# Side-chain substitutions in a nanobody against a cytoplasmic protein

Target, a cytoplasmic protein or one domain of it: MEINPDREKLIELAHYRMPFGKYKGRYLVDLPEPYLVWFQQKGFPDGKLGDLLRSMLEIKTNSLESIIRKIQKHFPKETR

Starting nanobody, numbered sequentially along the chain: QVQLVESGGGSVQAGGSLRLSCAASGSINPNYILGWFRQAPGKEREGVAALILGLDLEYYANSVKGRFTVSLDNAKNTVYLQMNSLKPEDTALYYCAAFYFRSSSSSSSGLKVYWGQGTQVTVSA

Predicted starting complex, target first:
Amino acid sequence: MEINPDREKLIELAHYRMPFGKYKGRYLVDLPEPYLVWFQQKGFPDGKLGDLLRSMLEIKTNSLESIIRKIQKHFPKETR
Amino acid sequence: QVQLVESGGGSVQAGGSLRLSCAASGSINPNYILGWFRQAPGKEREGVAALILGLDLEYYANSVKGRFTVSLDNAKNTVYLQMNSLKPEDTALYYCAAFYFRSSSSSSSGLKVYWGQGTQVTVSA
Repeated sequence: MEINPDREKLIELAHYRMPFGKYKGRYLVDLPEPYLVWFQQKGFPDGKLGDLLRSMLEIKTNSLESIIRKIQKHFPKETR
Repeated sequence: QVQLVESGGGSVQAGGSLRLSCAASGSINPNYILGWFRQAPGKEREGVAALILGLDLEYYANSVKGRFTVSLDNAKNTVYLQMNSLKPEDTALYYCAAFYFRSSSSSSSGLKVYWGQGTQVTVSA
């Protein structure tokens, strides 16, 4: 049984919350597409957040949001 | 790289059935999400059904649950969409798509998406 290394990235993308700005606290899938386009024009942040925002823009421009929402529901993030 | 070719579209009366096929040229691996999308005139493209291979999940839009079934034949490298109890509202251009996230943190997104050219489904009242 081989573990898919991108499995955790899909789940992480589905649950990651914006850490600052106008939409702080929103899931990335809930960010407006124009906001993501603004990052593309100005430059995405360095590191993990930037990579996730790039991926989310690709998701929105390819109409893949519903798949991300399915992953959210199936793998709800635990909170303490 | 993957190329996708859809087939099986056509015209059918409401209540009928069609089976769409999507033949993939190239390797499909467990990281892929394989799915069907559709676009009706004047509407945005929407997800219909998908296999999320890495998570062992299936996705169906609410409007097609219980009527459509997505499946994969690994031996033939072919994704199917079985469409039953078709309604006029299902009329659209249907696209097959394959996509996955690379593990690399290089470049723009790590997301790779491959689209087919589409096959028309027309359901008459």

Nothing here was measured: every structure and outcome is a computed prediction.

Round 1. Pro30→Ser in CDR1 and Gly54→Met in CDR2 together give what is expected to be a stronger binder, and this becomes the current lead. Ser30 grazes target Asn4, where proline had no steady contact. Gly54 only brushed target Arg7, whereas Met54 lies against helical Asp6, Arg7 and Leu10 and makes a backbone hydrogen bond to Arg7. That added coverage may explain the gain, though neither substitution is tested alone.

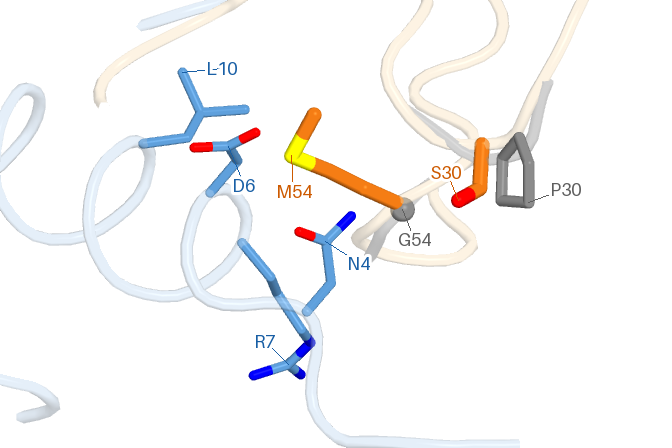
Gly54→Met and Pro30→Ser near target Asn4, Asp6, Arg7 and Leu10, with old side chains gray, new ones orange and target residues blue. In every panel, a dashed line is a polar contact in that particular model; the text counts only contacts that most of the models share.

Round 2. With Met54→Gln and Leu55→Trp in CDR2, the expectation is a weaker binder than the current lead. Gln54 keeps contact with target Arg7 but loses Asp6, Leu10 and the backbone hydrogen bond. Trp55 touches the same target residues as leucine: Arg7, Leu10, Ile11, Ile71 and Phe75. The contacts point to position 54, but the larger ring could also be responsible.

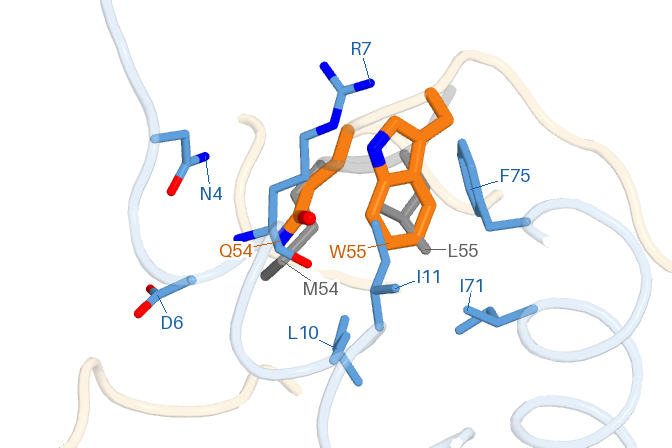
Leu55→Trp and Met54→Gln with target Asn4, Asp6, Arg7, Leu10, Ile11, Ile71 and Phe75.

Round 3. Met54→His alone is expected to make a weaker binder. Histidine retains target Arg7, Leu10 and the backbone hydrogen bond, trading Asp6 for Asn4. A rigid, polar ring may fit this surface less closely than flexible methionine.

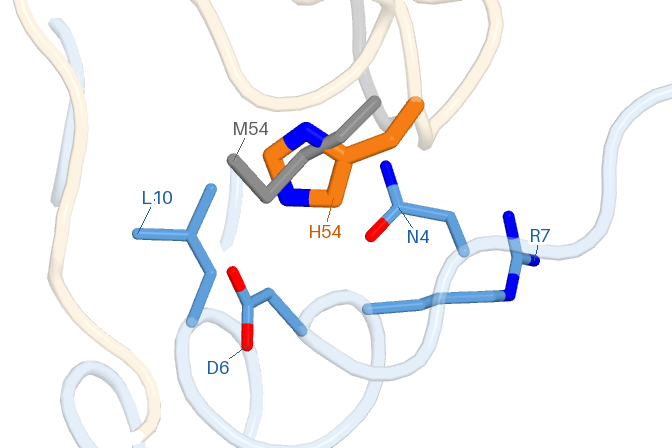
Met54→His beside target Asn4, Asp6, Arg7 and Leu10.

Round 4. A much weaker binder is expected from Leu57→His in CDR2. Both side chains rest against target His74, while elsewhere the binder's Leu55 loses target Leu10 and its Ser103 loses Lys9. These changes hardly explain so large a drop, though leucine's nonpolar surface may suit the site better.

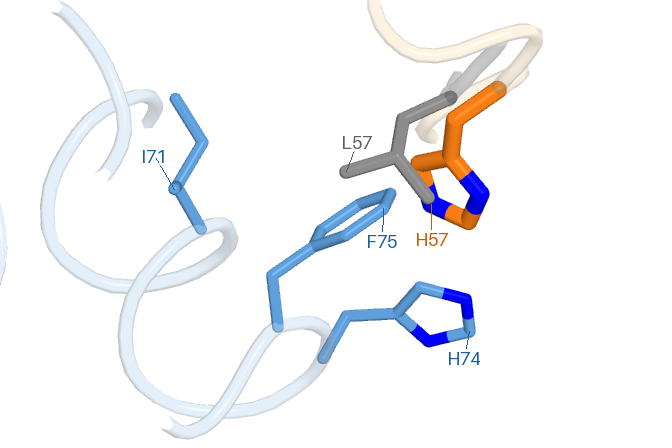
Leu57→His near target Ile71, His74 and Phe75.

Round 5. Phe101→Val in CDR3 yields a design expected to be a weaker binder. Phenylalanine spans target Lys9 and Leu10, but valine reaches only Lys9. The binder's Ile33 picks up Leu10, which apparently does not make up for the missing ring.

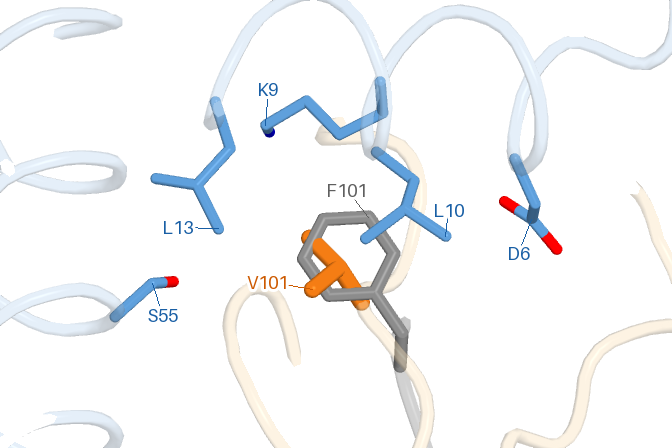
Phe101→Val with target Asp6, Lys9, Leu10, Leu13 and Ser55.

Round 6. After Leu55→Asp, the nanobody is expected to be a far weaker binder. Aspartate forms a salt bridge with target Arg7 and still touches Phe75, but gives up Leu10, Ile11 and Ile71. The neighbouring Met54 also loses its backbone hydrogen bond. An ion pair probably cannot repay the cost of placing a charge in this hydrophobic patch.

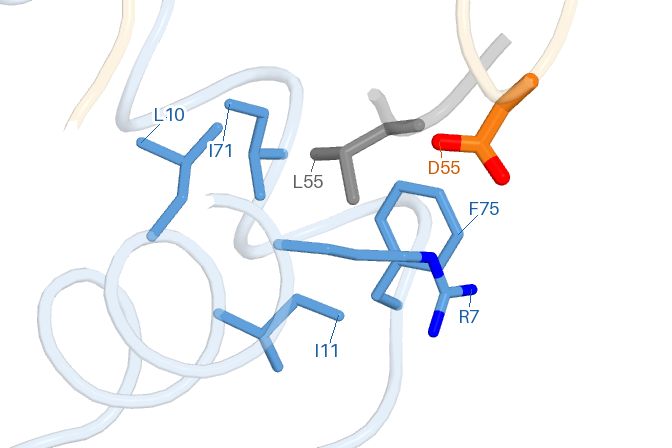
Leu55→Asp among target Arg7, Leu10, Ile11, Ile71 and Phe75.

Round 7. Pairing Asn31→Ile in CDR1 with Phe101→His is expected to produce a weaker binder. Asn31 hydrogen-bonds to target Asn4 and Asp6, whereas isoleucine finds no lasting partner. His101 leaves target Lys9 and Leu10 for a hydrogen bond to Asp51. The whole nanobody also shifts on the target, so neither substitution can be singled out.

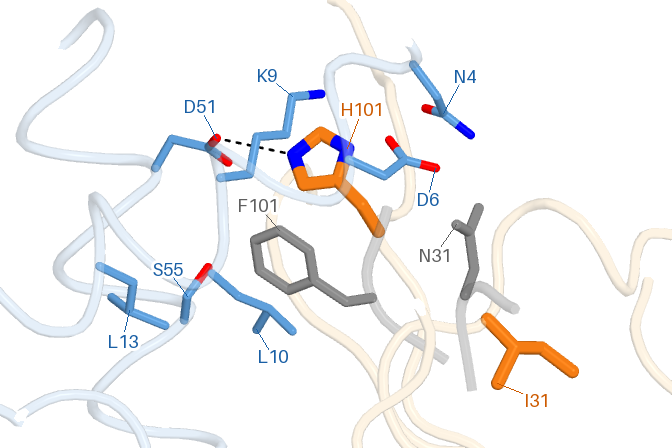
Phe101→His and Asn31→Ile with target Asn4, Asp6, Lys9, Leu10, Leu13, Asp51 and Ser55.

Round 8. Leu55→Val is expected to leave binding about unchanged, and the current lead keeps leucine. Valine holds target Ile11 and Phe75 while falling short of Arg7, Leu10 and Ile71. Set beside aspartate, this suggests that being nonpolar matters more here than reaching the whole patch.

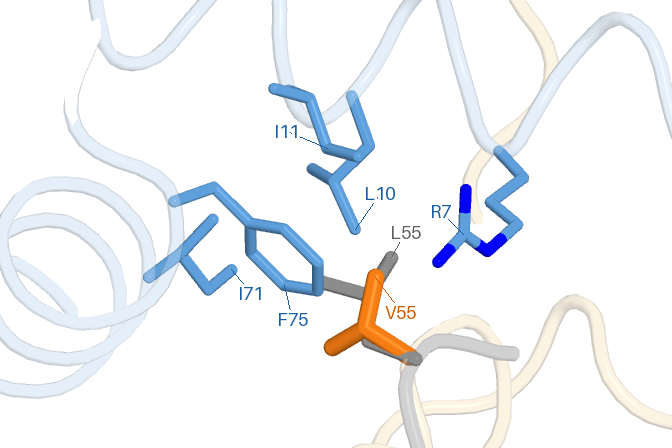
Leu55→Val among target Arg7, Leu10, Ile11, Ile71 and Phe75.

Round 9. The Asn31→Ser variant is expected to be a weaker binder. The shorter serine loses the hydrogen bonds to target Asn4 and Asp6 and only skims Ile3. The likely cost is losing those bonds with almost nothing in return.

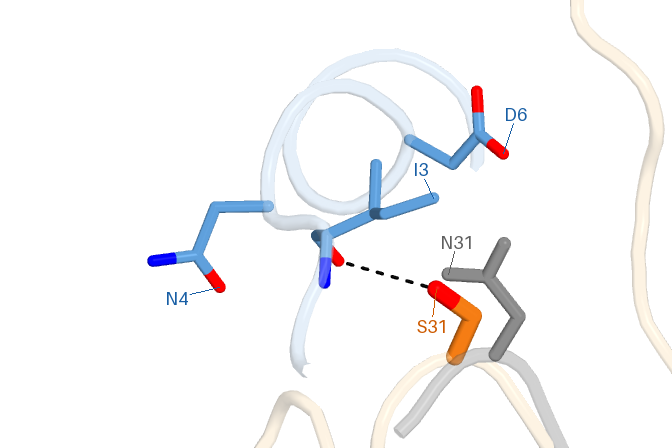
Asn31→Ser near target Ile3, Asn4 and Asp6.

Round 10. Combining Leu55→Arg with Ser105→Leu in CDR3 gives an expected much weaker binder. Of leucine's target partners, Arg55 keeps only Phe75, and Leu105 loses serine's faint contact with target Asp51. Hydrogen bonds from the binder's Asn31 to Asn4 and Met54 to Arg7 also disappear. As with aspartate, charge at position 55 is the likely problem, although Leu105 may contribute.

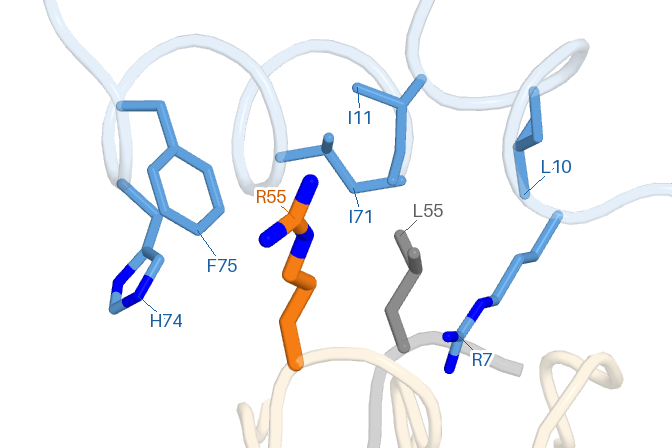
Leu55→Arg with target Arg7, Leu10, Ile11, Ile71, His74 and Phe75.

Round 11. Ile33→Phe in CDR1 is expected to make neither a stronger nor a weaker binder, and is not carried forward. Either side chain sits against target Ile67. In CDR3, Phe99 gains target Leu10 and Leu111 gains Ser55, while Ser103 loses Asp6 and Lys9, changes that may cancel out.

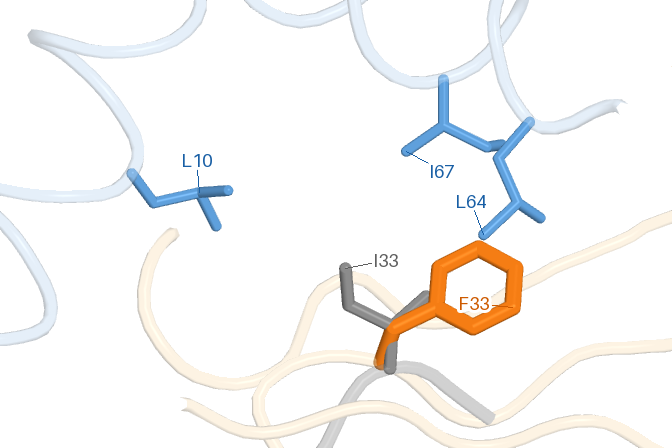
Ile33→Phe near target Leu10, Leu64 and Ile67.

Round 12. Ile52→Pro in CDR2 is expected to leave a far weaker binder. Proline touches target Ile67 as isoleucine does, but the binder's Leu55 loses Arg7, framework Phe37 loses Leu64, and Trp115 loses its hydrogen bond to Asn62. Proline restricts the backbone and lacks an amide hydrogen, so these scattered losses may reflect a distorted CDR2 that seats the nanobody differently.

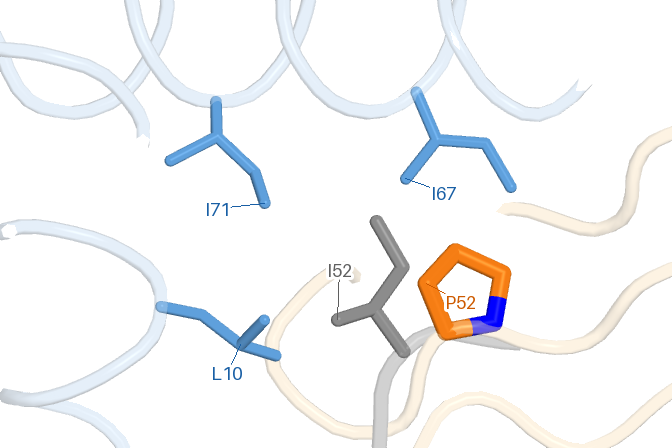
Ile52→Pro near target Leu10, Ile67 and Ile71.

Round 13. For Asn31→Lys, expected binding stays about level, so asparagine remains. Lysine forfeits the hydrogen bonds to target Asn4 and Asp6 but lies against Ile3. Those bonds therefore seem replaceable, with lysine's long chain perhaps supplying compensation that serine cannot.

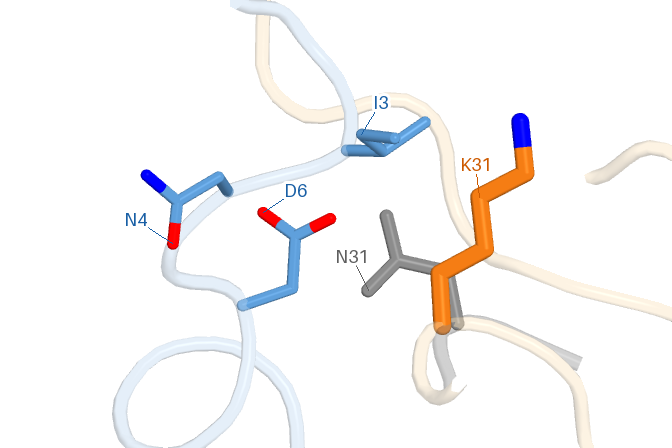
Asn31→Lys near target Ile3, Asn4 and Asp6.

Round 14. Gly110→Arg in CDR3 is expected to give a stronger binder, which takes over as the current lead. Glycine just brushes target Ser55, and arginine lightly touches both Ser55 and Asp51. Such slight contacts do not explain the gain, though attraction to acidic Asp51 or a less flexible loop might help.

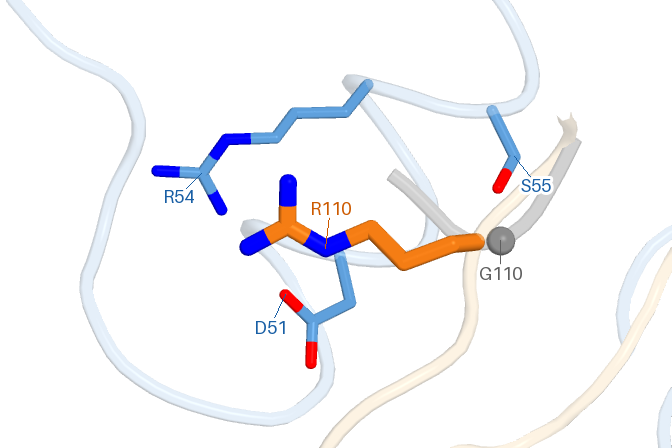
Gly110→Arg beside target Asp51, Arg54 and Ser55.

Round 15. A binder of similar strength is expected with Arg102→Lys in CDR3, and the current lead stands. Lysine turns arginine's glancing contact with target Asp6 into a salt bridge. Surface ion pairs compete with water, which may be why this one adds so little.

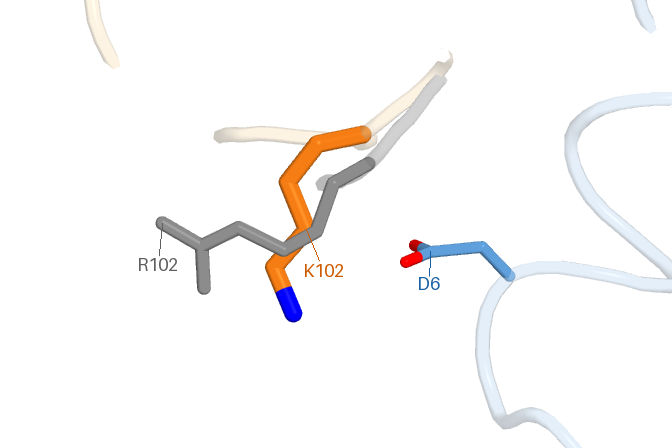
Arg102→Lys beside target Asp6.

Round 16. Phe99→Val in CDR3 produces what is expected to be a stronger binder, and the current lead now includes it. Both residues meet target Leu64, so the contacts offer no explanation. The smaller side chain may keep this hydrophobic pairing with less crowding.

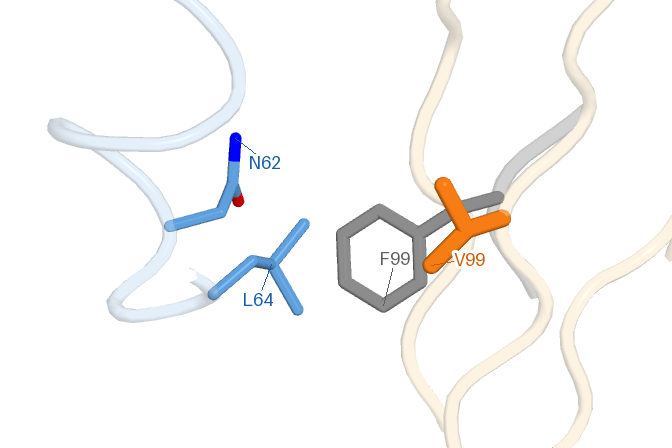
Phe99→Val near target Asn62 and Leu64.

Round 17. Tyr59→Trp in CDR2 plus Arg110→Phe is expected to be a weaker binder than the current lead. Trp59 keeps tyrosine's contacts with target Ser66 and Lys70 but loses Ile67. Phe110 goes beyond arginine's light touch, pressing against target Asp51, Leu52 and Ser55 and making a backbone hydrogen bond to Ser55. Losing Ile67 or the positive charge may outweigh these gains, but the effects cannot be separated.

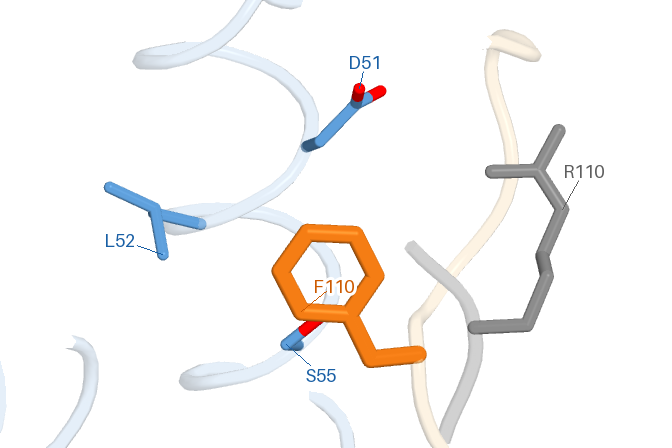
Arg110→Phe with target Asp51, Leu52 and Ser55.

Round 18. With Met54→Ser, a weaker binder is expected, so methionine stays. Serine preserves the contact and backbone hydrogen bond with target Arg7 but loses Asn4, Asp6 and Leu10. Taken with glutamine and histidine, this suggests that the site favors both length and nonpolar character.

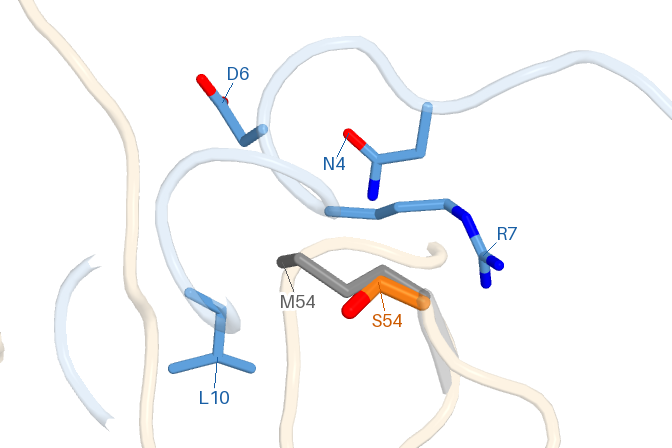
Met54→Ser beside target Asn4, Asp6, Arg7 and Leu10.

The best design comes from round 16 and carries Pro30→Ser, Gly54→Met, Phe99→Val and Gly110→Arg. It is expected to be a much stronger binder than the starting nanobody, and its interface is predicted with confidence.

Final sequence: QVQLVESGGGSVQAGGSLRLSCAASGSINSNYILGWFRQAPGKEREGVAALILMLDLEYYANSVKGRFTVSLDNAKNTVYLQMNSLKPEDTALYYCAAVYFRSSSSSSSRLKVYWGQGTQVTVSA

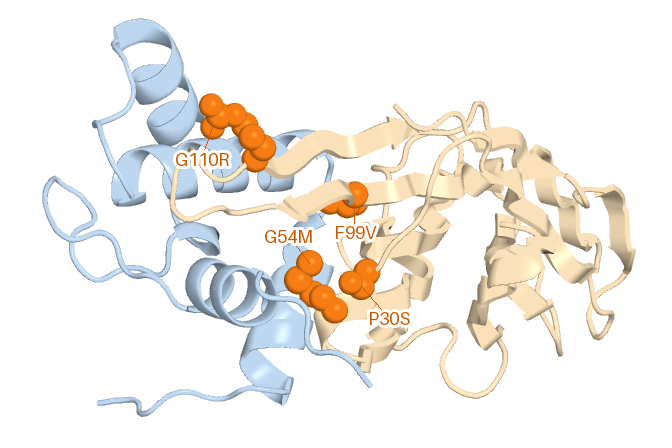
The final complex, with the target pale blue, the binder pale orange and side chains that differ from the start as orange spheres.

The predictions favor a largely nonpolar face against this target's helices, led by CDR2. They prefer methionine at binder position 54 along target Arg7 and Leu10, leucine or valine at 55 against Ile11 and Phe75, leucine at 57 beside His74, and isoleucine at 52 against Ile67 and Ile71. Position 33 accepts isoleucine or phenylalanine, and Tyr59 covers target Ser66, Ile67 and Lys70.

In CDR3, the predictions favor compact valine at 99 against target Leu64, phenylalanine at 101 over Lys9 and Leu10, and arginine at 110 near Asp51. Polar contacts complete the modelled interface: Ser30 and Asn31 bond to target Asn4, Asn31 also to Asp6, and framework Trp115 to Asn62, although lysine serves about as well at 31.

The predictions argue most strongly against charge at binder position 55, histidine at 57 and proline at 52, and also against polar replacements at 54, serine at 31 and valine at 101. A new salt bridge or a larger contact area does not by itself make a stronger predicted binder.